Nanobody variants against a bacterial nucleotidyltransferase

The target is a bacterial nucleotidyltransferase, or possibly one domain of it: MSIDISNLKSALDTLKSSIKTLNANRTCNFADMLEDSCIKRFEYTLEIARKLMKKVLKKVYGITEEELTVNNTFRFMQGYNFITNWENWKEYNEKRNNTAHEYDLIKSRKLIDLIPQFIEDTDFLIEKLEEKLPKND

The starting nanobody, numbered sequentially rather than by an antibody scheme: EVQLVESGGGVVQPGRSLRLSCAASGFTLSSYAMHWVRQAPGKGLEWIGNINKDGKIADNPSLKSLVTISRDDSTNTLYLQMNSLRAEDTAIYYCARIGSKSIGEDYWGKGTLVTVSS

Predicted complex (target, then binder):
Amino acid sequence: MSIDISNLKSALDTLKSSIKTLNANRTCNFADMLEDSCIKRFEYTLEIARKLMKKVLKKVYGITEEELTVNNTFRFMQGYNFITNWENWKEYNEKRNNTAHEYDLIKSRKLIDLIPQFIEDTDFLIEKLEEKLPKND
Amino acid sequence: EVQLVESGGGVVQPGRSLRLSCAASGFTLSSYAMHWVRQAPGKGLEWIGNINKDGKIADNPSLKSLVTISRDDSTNTLYLQMNSLRAEDTAIYYCARIGSKSIGEDYWGKGTLVTVSS
Repeated sequence: MSIDISNLKSALDTLKSSIKTLNANRTCNFADMLEDSCIKRFEYTLEIARKLMKKVLKKVYGITEEELTVNNTFRFMQGYNFITNWENWKEYNEKRNNTAHEYDLIKSRKLIDLIPQFIEDTDFLIEKLEEKLPKND
Repeated sequence: EVQLVESGGGVVQPGRSLRLSCAASGFTLSSYAMHWVRQAPGKGLEWIGNINKDGKIADNPSLKSLVTISRDDSTNTLYLQMNSLRAEDTAIYYCARIGSKSIGEDYWGKGTLVTVSS
């Protein structure tokens, strides 16, 4: 069985670069474009992480697709010690959904405020995936 | 009323075997996926394995060959057989019916304590 985490690592690296660029350029007249880039890369990284979580739970731990609601996915991942706080991941997913339908600058800024914690939580996930997943047969 | 009651825990010596039971009432066990979960002192929850409604079993690979999950539909009882017990298997053991896309609520038993000690 093969679980490839390289896309998650790459997506997280691009998000890290985007947040670093935004932080260095907060007062620039193109800062809103940098914020949009951070939000898009957060959304992309979150989607890759969620898909990988489901793949691990199904292929390694035998959880059925029917059981893998959004919240159960995060709860199982915590139960198998791949993440430390499933409620953080629930919040990331809820904030992602809210910005997809919003014109509200305040909600966009609140999402950006979550990105440092999301990066930390995703680093932990990657570490545990590398540590705990079996190699190919 | 949905209830899950675990039993069969206790103090056992390392290397011994133990079978835990989970009596279900208020629902038919074979209509749901059922899970065994444990929590060692000071640790988070660890999923042991599950049996789905078709009777297919998936175990945590790190516990493979040490545990066997089974179900007796005539007594509405779920079982966990544990072999070659070690000190690190000391934990509270729970059975659970975990919510799904069709069923939103989780149901957990109160747990049964297994202590592996000389």

Every structure and binding effect I describe here is a computed prediction, and none has been measured.

Candidate 1. We try K101S in the binder, and predicted binding drops. In the starting design, this CDR3 lysine forms a salt bridge with target E65 and lies against target E66, their backbones joined by a hydrogen bond. With serine, the binder cannot be placed reliably. Serine could still offer its backbone, so I suspect that what is missed is the long, positively charged side chain.

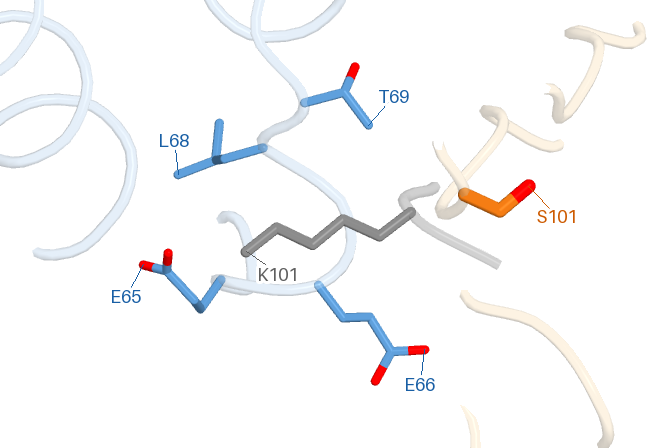
K101S beside target E65, E66, L68 and T69, with the old side chain in gray, the new one in orange and target residues in blue. Throughout, dashed lines are the polar contacts of just the one model drawn; the text follows the consensus of the predictions, so the two can differ.

Candidate 2. My expectation from the model is that S100T strengthens binding. Serine at this CDR3 position rests against target E66, while threonine reaches both E66 and E67. Its extra methyl group may improve the fit enough to outweigh some losses: binder S102 gives up a hydrogen bond to E66, and binder N60 and P61 lose touch with target Y61 and V60, respectively. S100T goes into the working design.

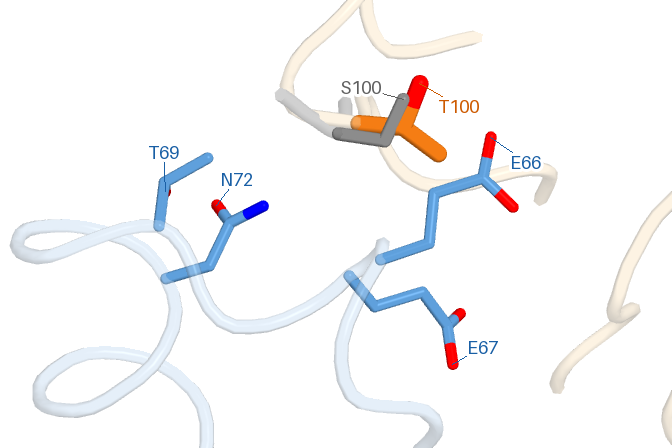
S100T with target E66, E67, T69 and N72.

Candidate 3. The computed affinity of the K101Y variant, set against the working design, comes out far behind. Here the lysine pairs with target E65, bonds to the backbone of E66 and touches T69. Tyrosine leaves the binding arrangement uncertain. A small neutral residue and a large one have now both fared worse, which points to a need for the positive charge.

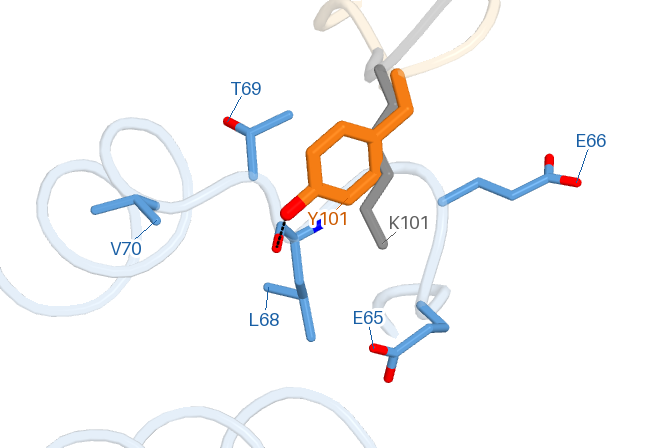
K101Y with target E65, E66, L68, T69 and V70.

Candidate 4. With N50Y+D106E, we likely have a much poorer binder than the working design. Binder N50, in CDR2, donates a hydrogen bond to the backbone of target Y61, and D106, in CDR3, forms a salt bridge with target R75. The variant has no dependable pose. Tyrosine may be too bulky, or glutamate too long despite keeping the charge, but we cannot separate the two.

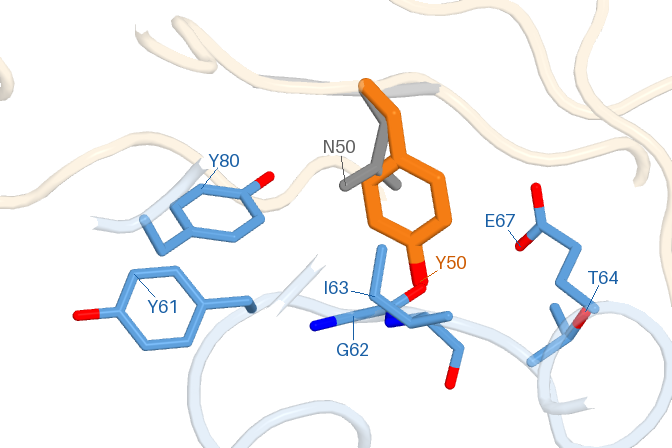
N50Y laid onto the earlier design's pose, near target Y61, G62, I63 and Y80.

Candidate 5. We try E105P, and modelled binding falls sharply. Binder E105, in CDR3, has no lasting contact with the target, yet the proline variant finds no clear position there. The contacts do not explain this. One possibility is that proline, which restricts the backbone, distorts the loop next to binder D106.

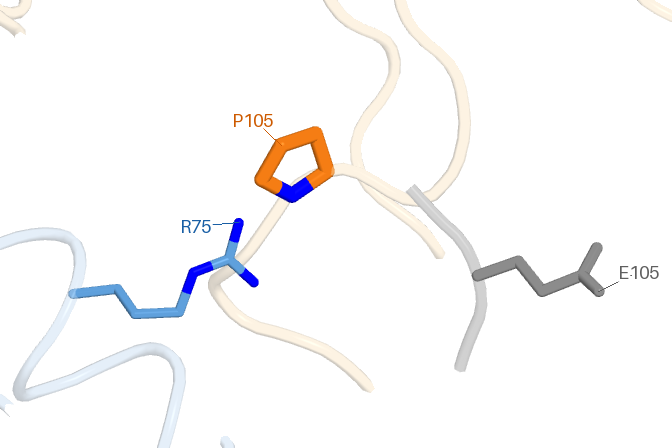
E105P laid onto the earlier design's pose, with target R75.

Candidate 6. I expect D59I+I98E to weaken binding greatly. Binder I98, in CDR3, sits against the ring of target F76. Glutamate there instead forms a salt bridge with target R75, and the binder adopts a different pose. In CDR2, D59 has no steady partner, and its replacement only grazes F76. Losing the hydrophobic contact at 98 is a plausible cause, though either change could contribute. Notice that a new salt bridge need not improve a design.

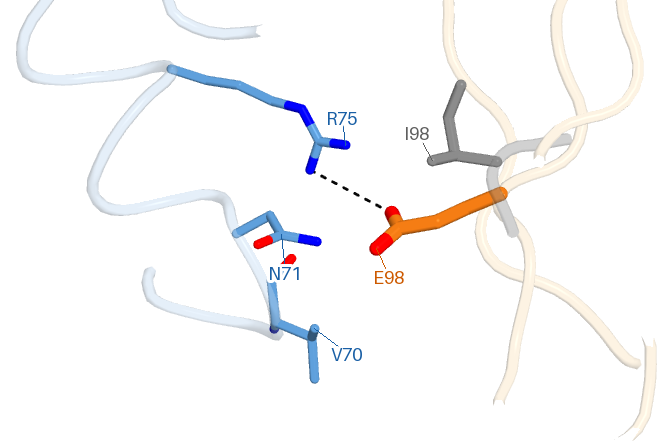
I98E with target V70, N71 and R75, the old binder laid onto the new pose.

Candidate 7. In predicted affinity, the G99R variant trails the working design by a wide margin. This CDR3 glycine uses its backbone to hydrogen-bond with target N72. With arginine, no convincing complex emerges. Glycine takes little room and allows unusual backbone angles, so a long side chain may crowd the site or reshape the loop.

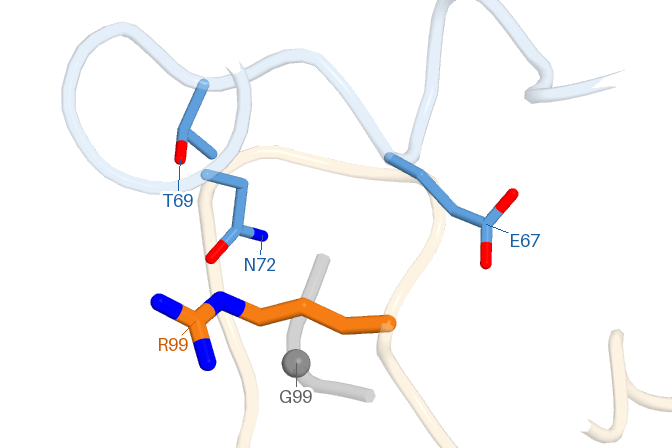
G99R laid onto the earlier design's pose, near target E67, T69 and N72.

Candidate 8. S102K likely makes a poorer binder. In the working design, this CDR3 serine has no consistent target contact. Lysine just brushes target E66, while binder K53 loses its salt bridge to that same glutamate. Positive charge near an acidic patch sounds attractive, but here it seems to disturb an existing pair without replacing it.

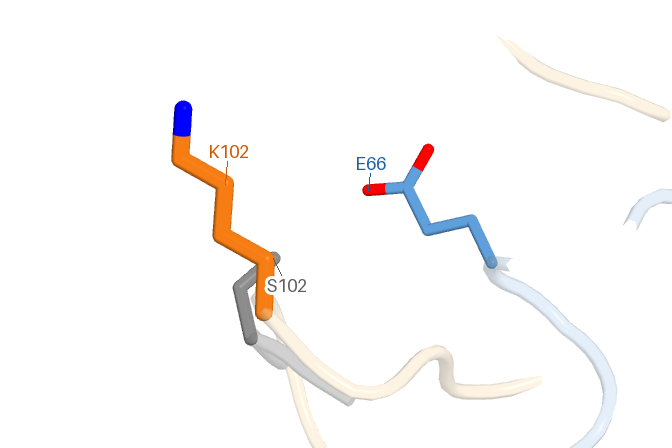
S102K beside target E66.

Candidate 9. We try N50W+I98F, and binding drops steeply, according to the model. These changes replace the asparagine bonded to the backbone of target Y61 and the isoleucine lying against target F76. The resulting pose is too uncertain to read. Both new side chains are larger and aromatic, so crowding is a reasonable guess, at either site or both.

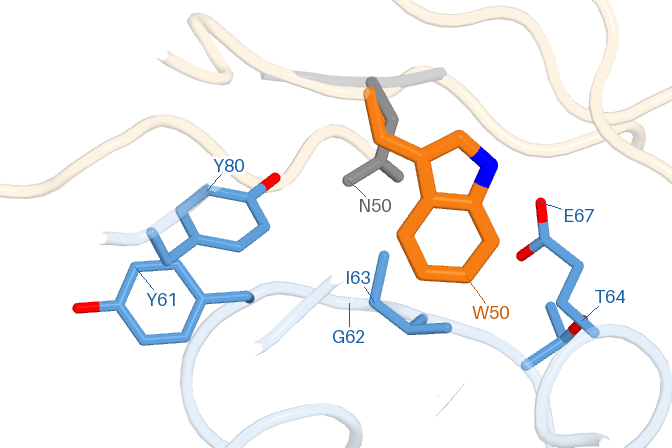
N50W laid onto the earlier design's pose, near target Y61, G62, I63 and Y80.

Candidate 10. The prediction for N52S+G99S is much weaker binding. Binder N52, in CDR2, lightly touches target T64, while G99 makes its backbone bond to target N72. The variant has no well-defined placement. Together with G99R, this suggests that position 99 has little tolerance for a side chain, although N52S may share the blame.

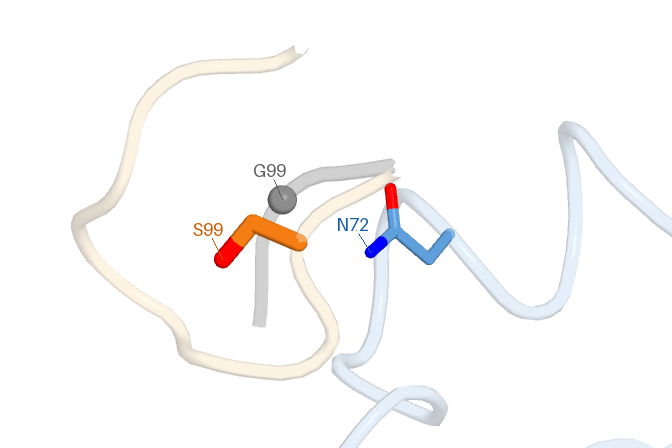
G99S laid onto the earlier design's pose, beside target N72.

Candidate 11. The modelled affinity of the D106S variant comes out far below that of the working design. Serine removes the negative charge that pairs with target R75, and the binder no longer docks in a reliable way. Because this change comes alone, it is good evidence that the aspartate matters here, probably through that salt bridge.

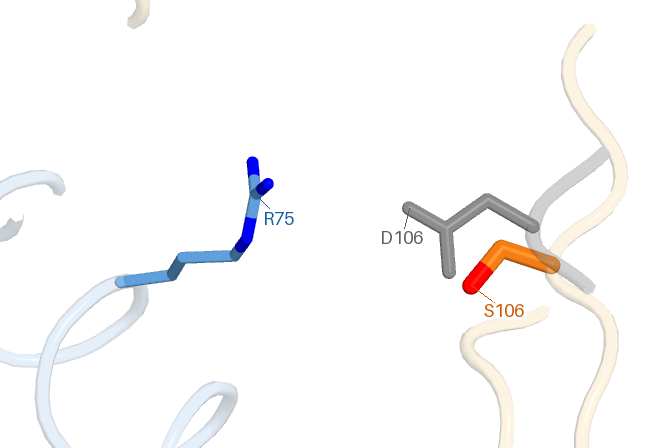
D106S beside target R75.

Candidate 12. H35N in the binder likely means far poorer binding. This CDR1 histidine does two jobs, hydrogen-bonding to target E67 and leaning against target F76. With asparagine, the model cannot settle on a complex. Asparagine can make hydrogen bonds too, but it is shorter and has no ring, so it may be unable to serve both partners.

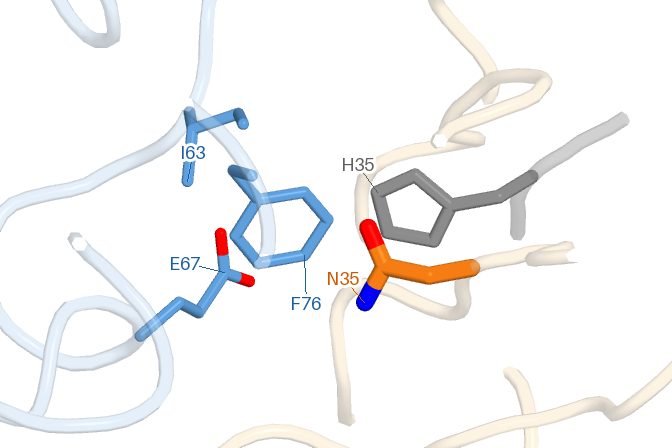
H35N with target I63, E67 and F76.

Candidate 13. We try I98L+T100S, and predicted binding falls a long way. Binder I98 contacts target F76, and T100 contacts target E66 and E67; where their replacements sit is unclear. T100S undoes the earlier gain, which may explain part of the loss. This pair alone cannot tell us what the different branching of leucine contributes.

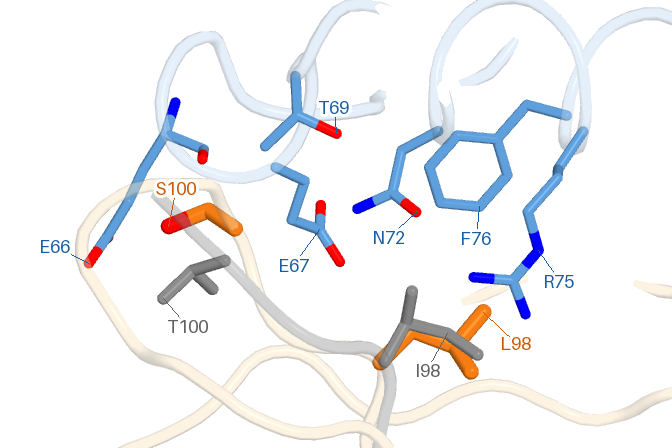
I98L+T100S laid onto the earlier design's pose, near target E66, E67, R75 and F76.

Candidate 14. I expect N50M+N52I to weaken binding substantially. These two CDR2 asparagines meet the backbone of target Y61 and, faintly, target T64. With both made hydrophobic, there is no trustworthy pose. Neither new side chain can donate a hydrogen bond, so polar target groups may be left without partners, though I cannot assign the loss to one change.

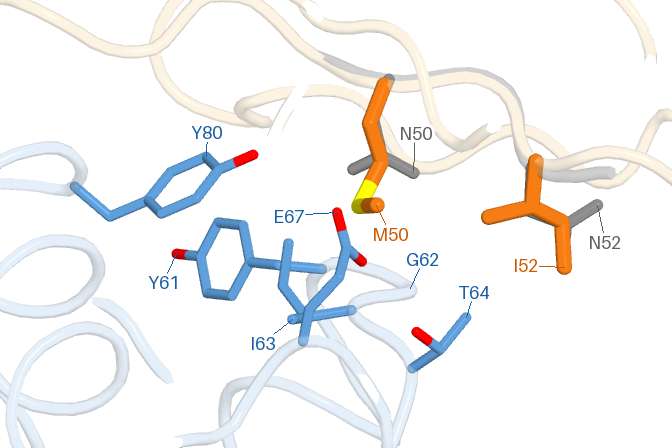
N50M+N52I laid onto the earlier design's pose, near target Y61, G62, I63 and T64.

Candidate 15. The predicted affinity of the A58Y variant, set against the working design, comes out far ahead. Alanine at this CDR2 position scarcely reaches target Y61 and G62, whereas tyrosine settles against both. A broad ring probably suits this spot because Y61 offers an aromatic surface and G62, with no side chain, leaves its backbone accessible. The working design now carries S100T+A58Y.

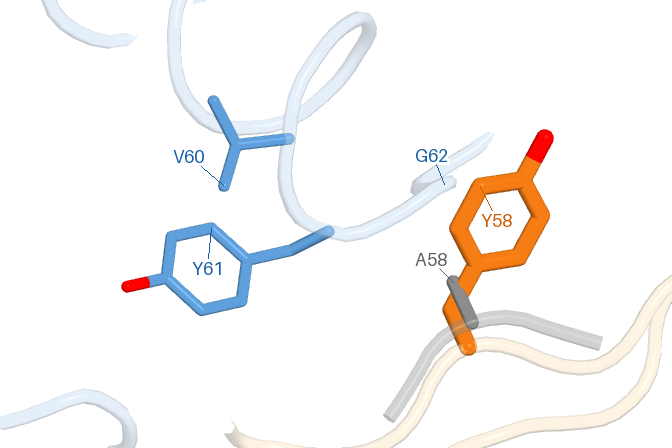
A58Y with target V60, Y61 and G62.

Candidate 16. N50H+I103N likely gives a better binder than the working design. Where N50 bonds to the backbone of target Y61, histidine bonds to that of G62 and fits against the target loop at G62 and I63. Position 103, in CDR3, has no stable contact before or after. Elsewhere, binder K101 gains close contact with target E65 and T69, while T100 loses target E67. The contacts point to the compact, polar histidine ring, but an indirect effect of I103N remains possible. We carry both changes forward.

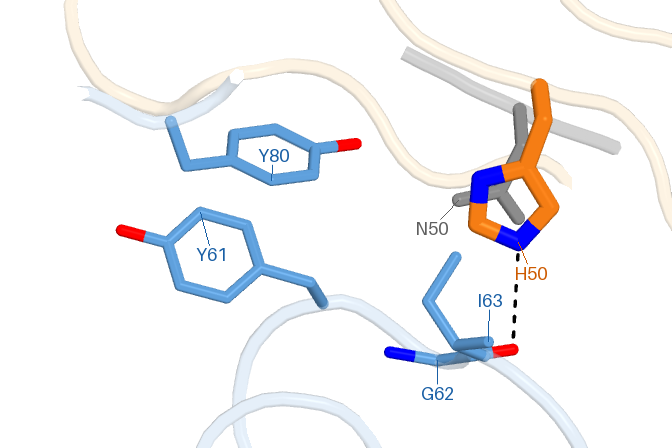
N50H with target Y61, G62, I63 and Y80.

Candidate 17. We try I98P+D106S, and computed binding drops. Proline keeps the contact with target F76, but serine loses the salt bridge to target R75, and binder K101 fits less closely against target E65. The missing bridge is the natural suspect, given D106S alone, though proline may matter too. The loss is smaller this time, perhaps because the added CDR2 contacts help hold the binder in place.

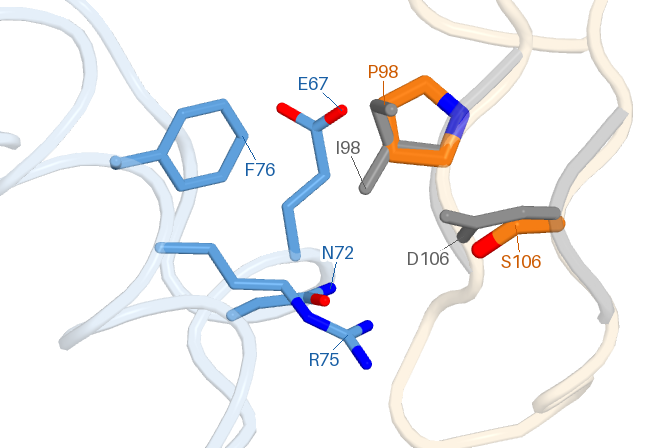
I98P+D106S with target E67, N72, R75 and F76.

Candidate 18. My expectation is that I98L leaves binding about unchanged. Leucine meets target F76 as isoleucine does, although binder K101 loses its contact with target T69. Either hydrophobic side chain seems adequate here. The large loss with I98L+T100S may therefore reflect T100S, the combination, or the less well-supported design it was made in. The working design keeps I98.

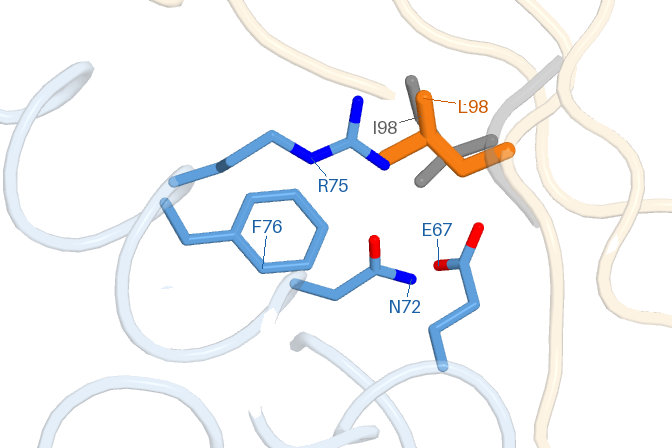
I98L with target E67, N72, R75 and F76.

The best design overall is candidate 16, which carries N50H+A58Y+S100T+I103N and is predicted to bind far better than the start: EVQLVESGGGVVQPGRSLRLSCAASGFTLSSYAMHWVRQAPGKGLEWIGHINKDGKIYDNPSLKSLVTISRDDSTNTLYLQMNSLRAEDTAIYYCARIGTKSNGEDYWGKGTLVTVSS

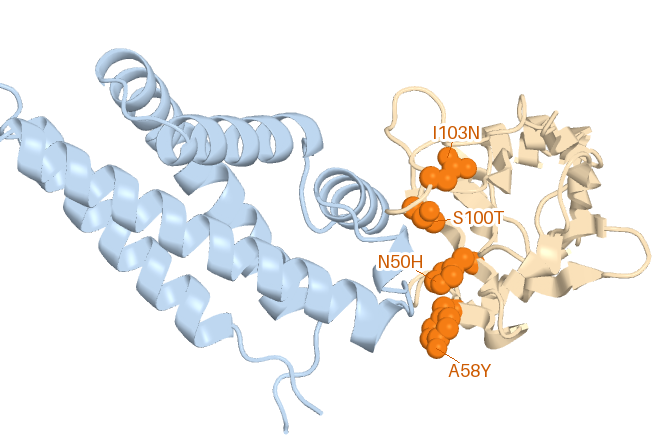
The whole final complex, with the target in pale blue, the binder in pale orange and the side chains of N50H+A58Y+S100T+I103N as orange spheres.

So what does this target want from a binder? The predictions favor precisely placed charges: lysines at binder positions 101 and 53 for target E65 and E66, and aspartate at 106 for target R75. Within CDR3, they also favor glycine at 99, its backbone bonded to target N72, and threonine over serine at 100.

Around target F76, they favor isoleucine or leucine at binder position 98 and histidine at 35, which also bonds to target E67. Framework W47, never varied here, covers target F76, G79 and Y80. Along target Y61 to I63, they favor rings in CDR2: tyrosine at 58, the largest single gain, and probably a hydrogen-bonding histidine at 50.

The predictions argue against neutralizing binder positions 101 or 106, shortening H35, or putting arginine at 99, lysine at 102 or proline at 105. Less certainly, since these changes come in pairs, they also disfavor a charge at 98 and bulkier or purely hydrophobic side chains at 50.